The surface this nanobody covers is mostly helical. It belongs to a Streptomyces restriction endonuclease, or possibly one domain of it, and it mixes hydrophobic side chains with acidic and basic ones. Everything here is in silico: the structures and the binding outcomes are both a model's predictions.

The target sequence is MAEQRPGPGSVEAKDLELIYKHFDGRKHDFETVASAVAARVLRGAGNSYVEGWLTRRSGDGGADFVGRLDIGIGLAGTSLVVLGQAKCVRLDNLVTAEQIARVVARLRRGWIGVYVTTGAYSVPTQTEMIEDQYPIYLVSLGG

The starting nanobody is EVQLVESGGGVVQPGGSLRLSCVASRISLDGAIMAWYRQTPGNQRDWLATILPFDYTRYADSVKGRFTVSRDNAKNTVYLQMNSLRPEDTALYYCRDRLRDYWGQGTLVTVSS

In silico complex, binder last:
């Protein structure tokens, strides 16, 4: 569903190509956009999201950005750490289950992940994440 | 809950100008991909312009050079400045949040002599 690539020559595909061309080689800038996109996706009814900071890469390939998702109100609510990954790649690139799994492997109890890309996620990859109940949101700027 | 509200439409003469506004509530436009569309009776909505993060913009050929899309994150508003209006620009104009797929209700622009 969310992996559906825009058709060639579509408005969506041309916009996405512009995003890719602009941010290719500008990893820090793309991470800033990805963090804002994650915030927009994660905010919703019954929760709030606070953007954190862009992270420096650690020796173990750490997350690109962090945030906090607050579910509920006050002391009755729960706060979850959000680890974000940003991938600015060609429109026809599929993010692999292995790439997503590396983010999931860094999650501690009570944390969730978010993966933001200019590329796509295959239906089998999305199905695997849902069926295995991985605590990760997959976001495509094309979708 | 989330709303996009267009305003600024009206009746203008050919060659005139209008500035449309799209105000977002309960959602931040920071990081948004926002676009303007228009629709005439009996036709599908036509894409006009997109504003991307860092205010990079793209335009349909039919409006390039005449329309300018811009964003003011402090006011949570996207604008469409329309210059050198023509009768064929008469339409209902919509803004859209591409990532969340929210649409406004539209604002009517009529260009007639």
């Amino acid at each position: 569903m969310a992996e559906q690539r825009p058709g060639p020559g579509s408005v969506e595909a041309k916009d996405l190509e512009l995003i890719y061309k602009h941010f290719d080689g500008r990893k820090h800038d793309f991470e800033t956009v990805a963090s804002a996109v994650a915030a927009r996706v994660l905010r919703g009814a019954g929760n709030s999201y606070v953007e954190g900071w862009l992270t420096r890469r650690s020796g173990d390939g750490g997350a690109d950005f962090v945030g906090r998702l607050d579910i509920g109100i006050g002391l009755a609510g729960t706060s979850l750490v959000v680890l974000g990954q940003a991938k600015c790649v060609r429109l026809d690139n599929l993010v692999t289950a292995e790439q997503i799994a590396r983010v999931v492997a860094r999650l501690r109890r009570g944390w969730i992940g978010v993966y933001v890309t200019t590329g796509a996620y295959s239906v089998p990859t999305q199905t695997e994440m849902i069926e295995d109940q991985y605590p990760i949101y997959l976001v495509s700027l094309g979708g | 809950e989330v709303q996009l509200v267009e305003s600024g439409g009206g009746v203008v003469q050919p060659g005139g100008s209008l500035r449309l506004s799209c105000v977002a509530s309960r959602i931040s436009l920071d990081g948004a991909i926002m676009a303007w569309y228009r629709q005439t009776p009996g036709n599908q909505r036509d894409w006009l312009a997109t504003i991307l993060p860092f205010d990079y913009t793209r335009y349909a050929d039919s409006v390039k050079g005449r329309f300018t899309v811009s964003r003011d994150n402090a006011k949570n508003t996207v604008y469409l400045q329309m210059n050198s209006l023509r009768p064929e620009d008469t339409a209902l104009y919509y803004c859209r949040d591409r990532l969340r797929d929210y649409w406004g209700q539209g604002t009517l622009v009529t260009v007639s002599s």

Numbering runs sequentially along each chain, with no antibody scheme. The target's V11, E12 and D15 meet the binder's W47, T50, R58, R96 and R98. The target's L18, I19, F23 and V33 lie under CDR2, while its R40 sits between CDR1 and CDR3. Each candidate is made from the template, the best design so far, and compared with it.

We begin in CDR3 with D97->E, which is expected to reduce affinity sharply. The template's aspartate forms a salt bridge with the target's R40, but with glutamate the model finds no reliable binding position. The charge is the same and the side chain only one carbon longer, which suggests that this pairing depends on reach as well as charge.

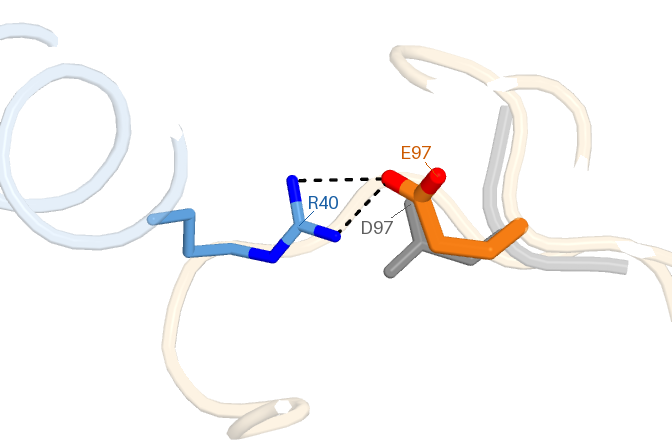
D97->E beside the target's R40, with the old side chain in gray, the new one in orange and target residues in blue. In every panel, a dashed line is a polar contact in that particular model; the text goes by what most predictions agree on, which may be fewer bonds.

Next door, R98->Q also brings a large expected drop in affinity. The arginine lies against the target's E12 and makes a salt bridge with its D15. Glutamine can donate hydrogen bonds, but it is shorter and neutral, probably a poor substitute between acidic residues. This complex has no dependable arrangement either.

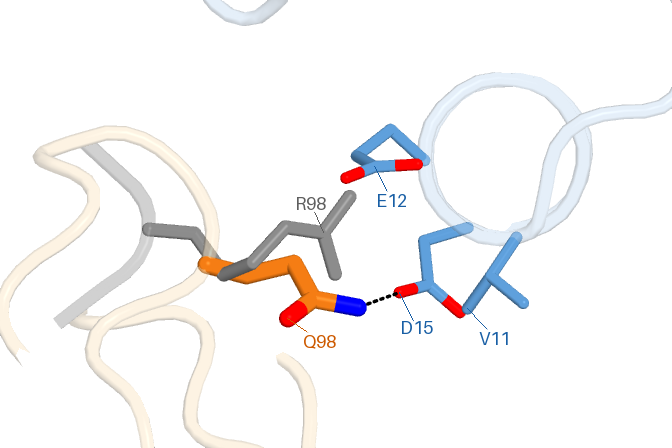
R98->Q with the target's V11, E12 and D15.

With R98->D, affinity is again expected to fall, though less steeply. Aspartate would bring a negative charge toward the target's E12 and D15, and the placement is once more uncertain. The contacts do not explain why reversing the charge costs less than removing it.

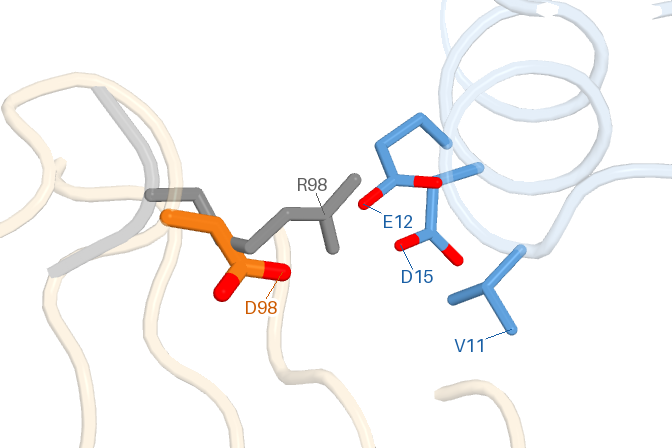
R98->D, overlaid on the template's pose, with the target's V11, E12 and D15.

R98->H is expected to reduce affinity greatly. Histidine is mostly uncharged at neutral pH, and its compact ring lacks arginine's reach, so it is unlikely to reproduce the salt bridge with the target's D15. No convincing complex emerges.

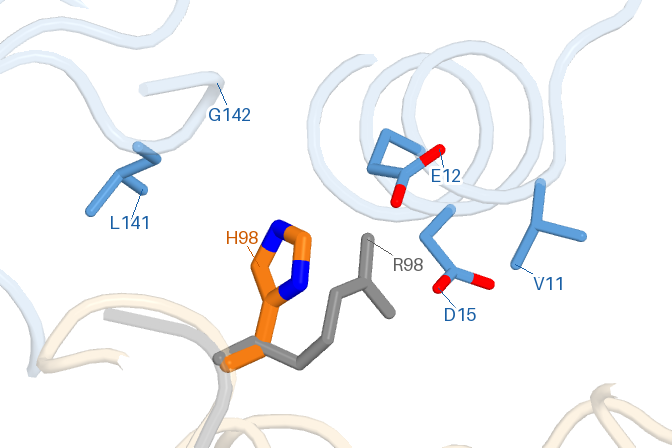
R98->H, overlaid on the template's pose, with the target's V11, E12, D15, L141 and G142.

Over in CDR1, a steep loss of affinity is expected from A32->E. The binder's alanine rests against the target's R40. An acid beside an arginine sounds attractive, yet the model cannot place this candidate with any assurance. There may simply be too little room for glutamate.

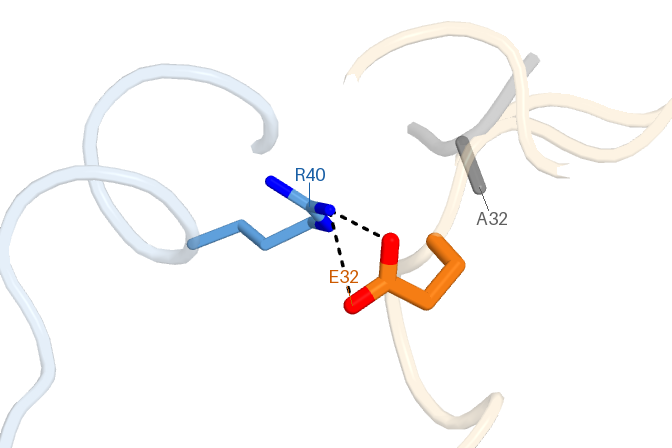
A32->E beside the target's R40.

The more modest replacement A32->T is likewise expected to reduce affinity severely. Threonine adds just a hydroxyl and a methyl where alanine touches the target's R40, and even that leaves the docking unresolved. A tight space would account for both results at this position.

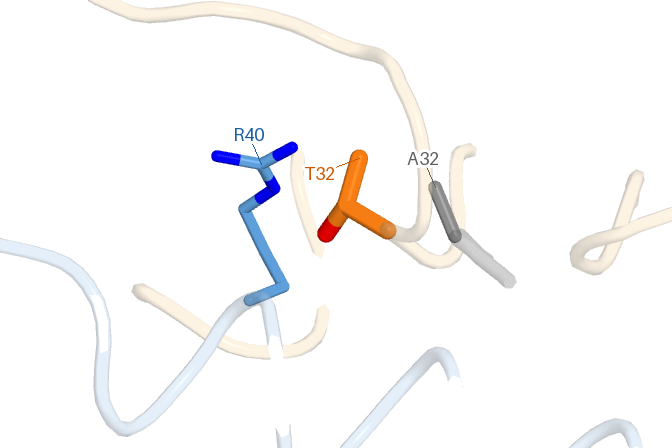
A32->T beside the target's R40.

Back in CDR3, R98->N carries a heavy expected cost in affinity. Asparagine offers an amide like glutamine's on a still shorter arm, and no trustworthy pose results. Polarity alone apparently cannot stand in for arginine's contacts with the target's E12 and D15.

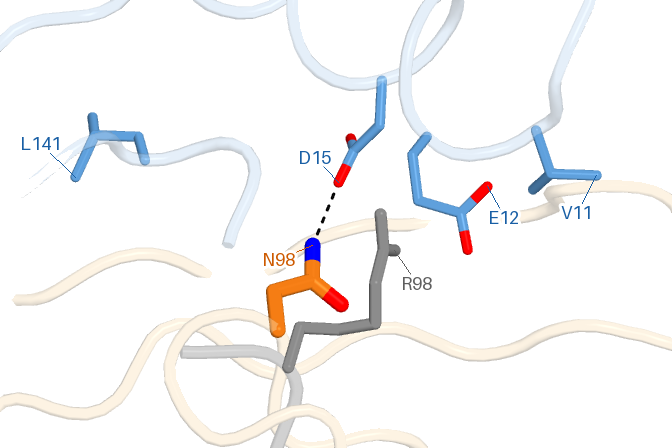
R98->N with the target's V11, E12, D15 and L141.

In CDR2, we expect T50->K to reduce affinity substantially. The threonine sits against the target's D15 and hydrogen-bonds to it. Lysine could in principle form a salt bridge, but the model settles on no clear binding mode. The binder's R58 and R98 already engage that aspartate, so another long, positive side chain may crowd the site.

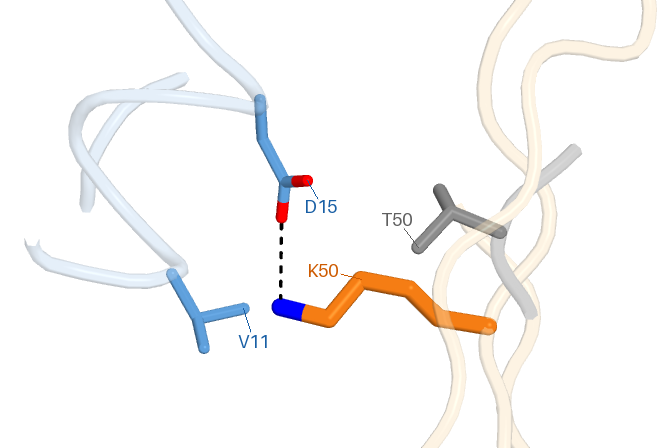
T50->K with the target's V11 and D15.

For the CDR3 replacement R100->H, the expectation is reduced affinity. The arginine hydrogen-bonds to the backbone of the target's R40, while the histidine candidate has no well-defined placement. Perhaps the shorter, polar ring cannot keep that bond and offers little in exchange.

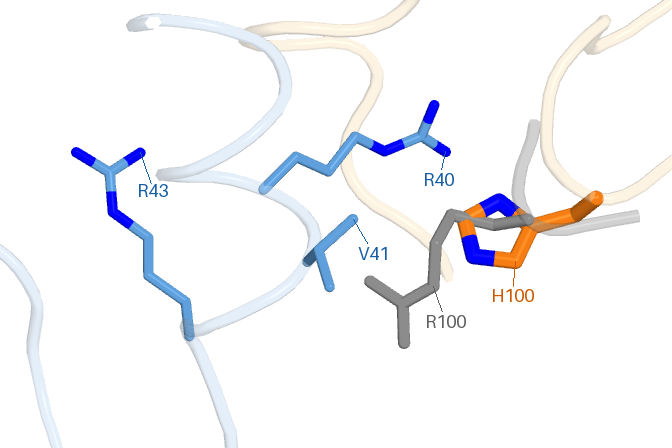
R100->H with the target's R40, V41 and R43.

At the same position, R100->L is expected to enhance affinity greatly. Leucine gives up the backbone hydrogen bond and instead nestles against the target's R40 and V41. Elsewhere, the salt bridge between the binder's R96 and the target's E12 disappears. A plausible reading is that valine and the hydrocarbon stem of arginine suit a nonpolar neighbor better than they suit arginine or histidine. Removing a positive charge near R40 may help too, though histidine's result suggests that this is not enough. This candidate becomes the template.

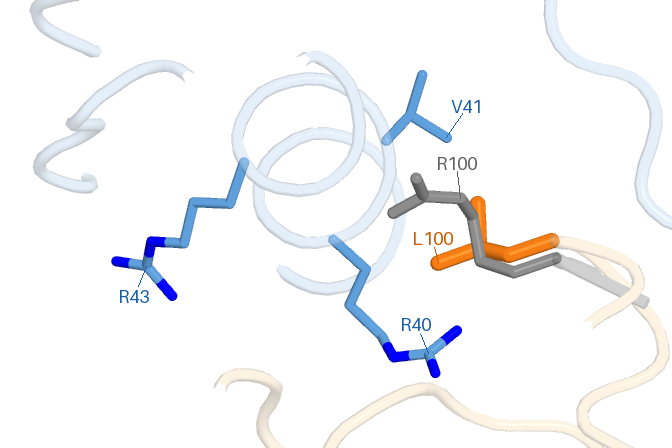
R100->L with the target's R40, V41 and R43.

On that new background, R98->Y is expected to reduce affinity by a wide margin. The template's arginine still touches the target's E12 and pairs with its D15, whereas tyrosine leaves the binder's position in doubt. Tyrosine has size but no charge. Every substitute tried here lacks a long, positive side chain, and that is probably what this acidic patch needs.

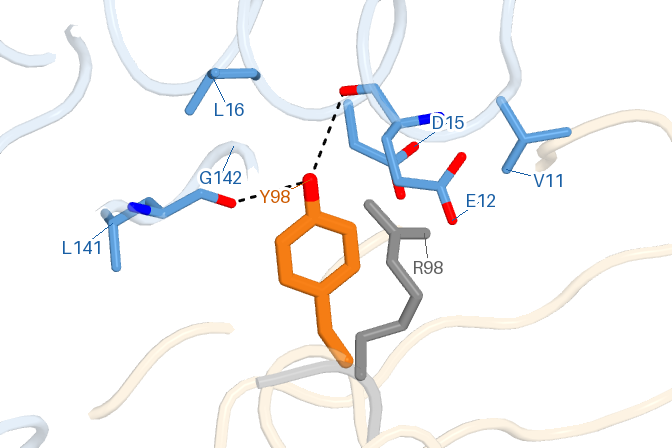
R98->Y with the target's V11, E12, D15, L16, L141 and G142.

Turning to CDR2, F54->L gives a large expected reduction in affinity. In the current template, the phenylalanine lies against the target's I19, H22 and F23. Leucine touches the target's T32 instead, and the whole binder shifts. The binder's W47, P53 and Y56 pick up the target's D15, A36 and F23, respectively, while its L52 leaves D15 and L18. Even easing the binder's D30 away from the like-charged E51 of the target does not compensate. The broad aromatic ring seems to seat the loop in a way leucine cannot.

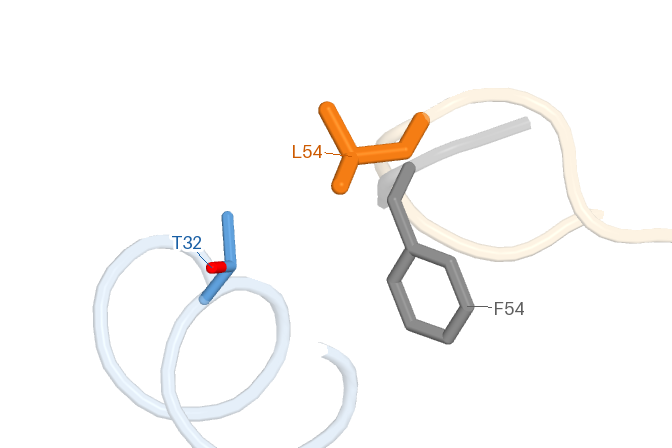
F54->L with the target's T32, the earlier binder overlaid on the new pose.

Affinity is also expected to fall a long way with A32->R. The binder's alanine now only grazes the target's R40, yet arginine in its place yields no credible complex. It would add both bulk and a repelling charge. Since acidic, neutral and basic replacements all fare badly, size is the simplest shared explanation.

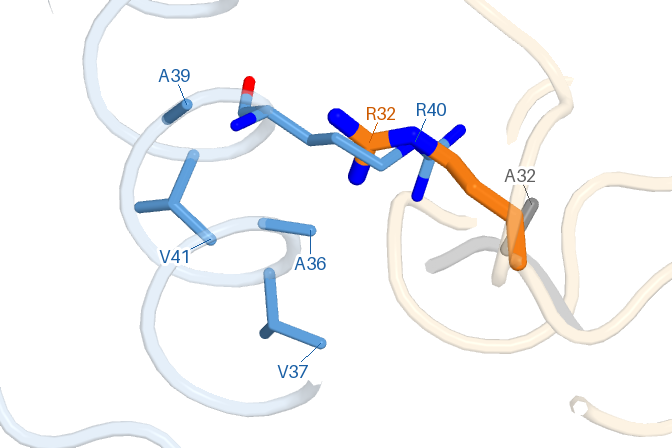
A32->R, overlaid on the template's pose, with the target's A36, V37, A39, R40 and V41.

The CDR2 replacement Y56->I is expected to enhance affinity. In the template, tyrosine makes only glancing contact with the target's H22, whereas isoleucine fits against both L18 and H22. Nearby, the binder's F54 trades the target's H22 for V33. A compact, branched hydrocarbon appears to suit this helical face better than a long phenol, and the adjustment of F54 may contribute. The template now carries I56 together with L100.

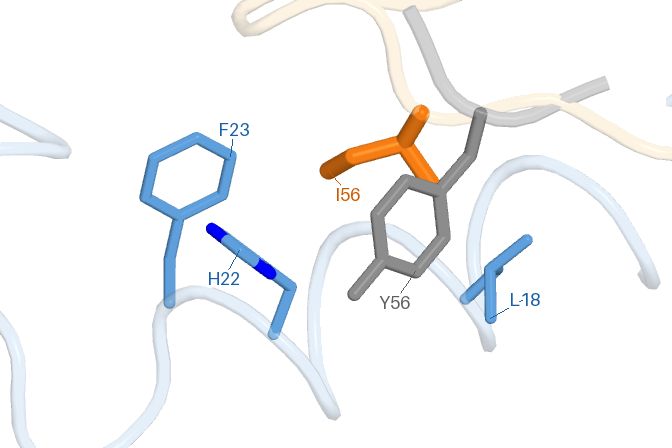
Y56->I with the target's L18, H22 and F23.

Further along CDR2, R58->N is expected to reduce affinity considerably. The arginine hydrogen-bonds to the backbone of the target's V11, lies along K14 and L18, and forms a salt bridge with D15. Asparagine keeps only the L18 contact, and the binder moves. Its W47, P53 and F54 gain the target's D15, A36 and T32, respectively, but L52 loses L18 and F54 loses F23. The binder's D30 again withdraws from the target's E51, without rescuing the result. Arginine's length and charge together probably hold the binder in register.

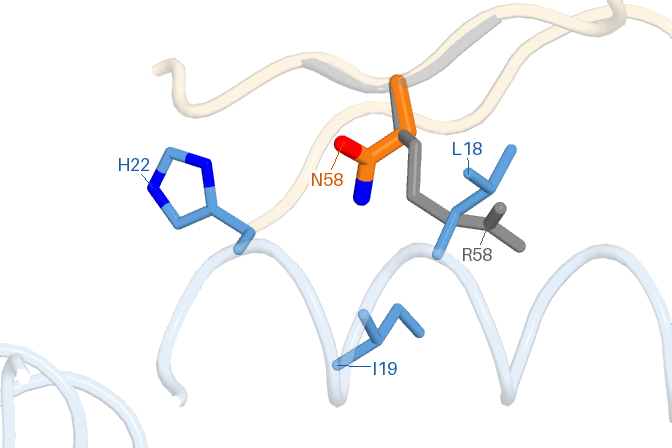
R58->N with the target's L18, I19 and H22, the earlier binder overlaid on the new pose.

The best design overall is therefore Y56->I/R100->L. Its expected affinity is far above that of the starting nanobody, with moderate confidence in the modelled interface.

Its sequence is EVQLVESGGGVVQPGGSLRLSCVASRISLDGAIMAWYRQTPGNQRDWLATILPFDITRYADSVKGRFTVSRDNAKNTVYLQMNSLRPEDTALYYCRDRLLDYWGQGTLVTVSS

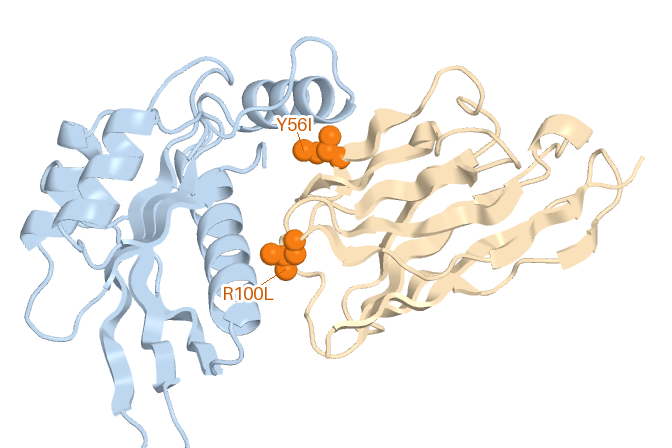
The whole final complex, with the target in pale blue, the binder in pale orange and the side chains at positions 56 and 100 as orange spheres.

In this final model, the binder's R96 again pairs with the target's E12, and L100 no longer figures among the contacts. The packing first seen for that leucine may thus be only part of the reason for its predicted benefit.

So what does this target want from a binder? Around its acidic E12 and D15, the predictions favor long, positive arginines at binder positions 58 and 98, with a small hydrogen-bonding threonine at 50. Over its L18, I19, H22, F23 and V33, they favor hydrophobic shapes that fit: an aromatic phenylalanine at binder position 54 and a branched isoleucine at 56. Around its R40, they favor a short aspartate at binder position 97, a small alanine at 32 and a nonpolar leucine at 100.

The same predictions argue against giving up the arginine at 58 or 98, swapping the ring at 54 for leucine, lengthening the acid at 97, enlarging 32 or putting histidine at 100. They also discourage adding a charge just because its opposite is nearby, as with lysine at 50 or glutamate at 32. On this surface, a complementary charge seems to help only when the side chain carrying it also fits.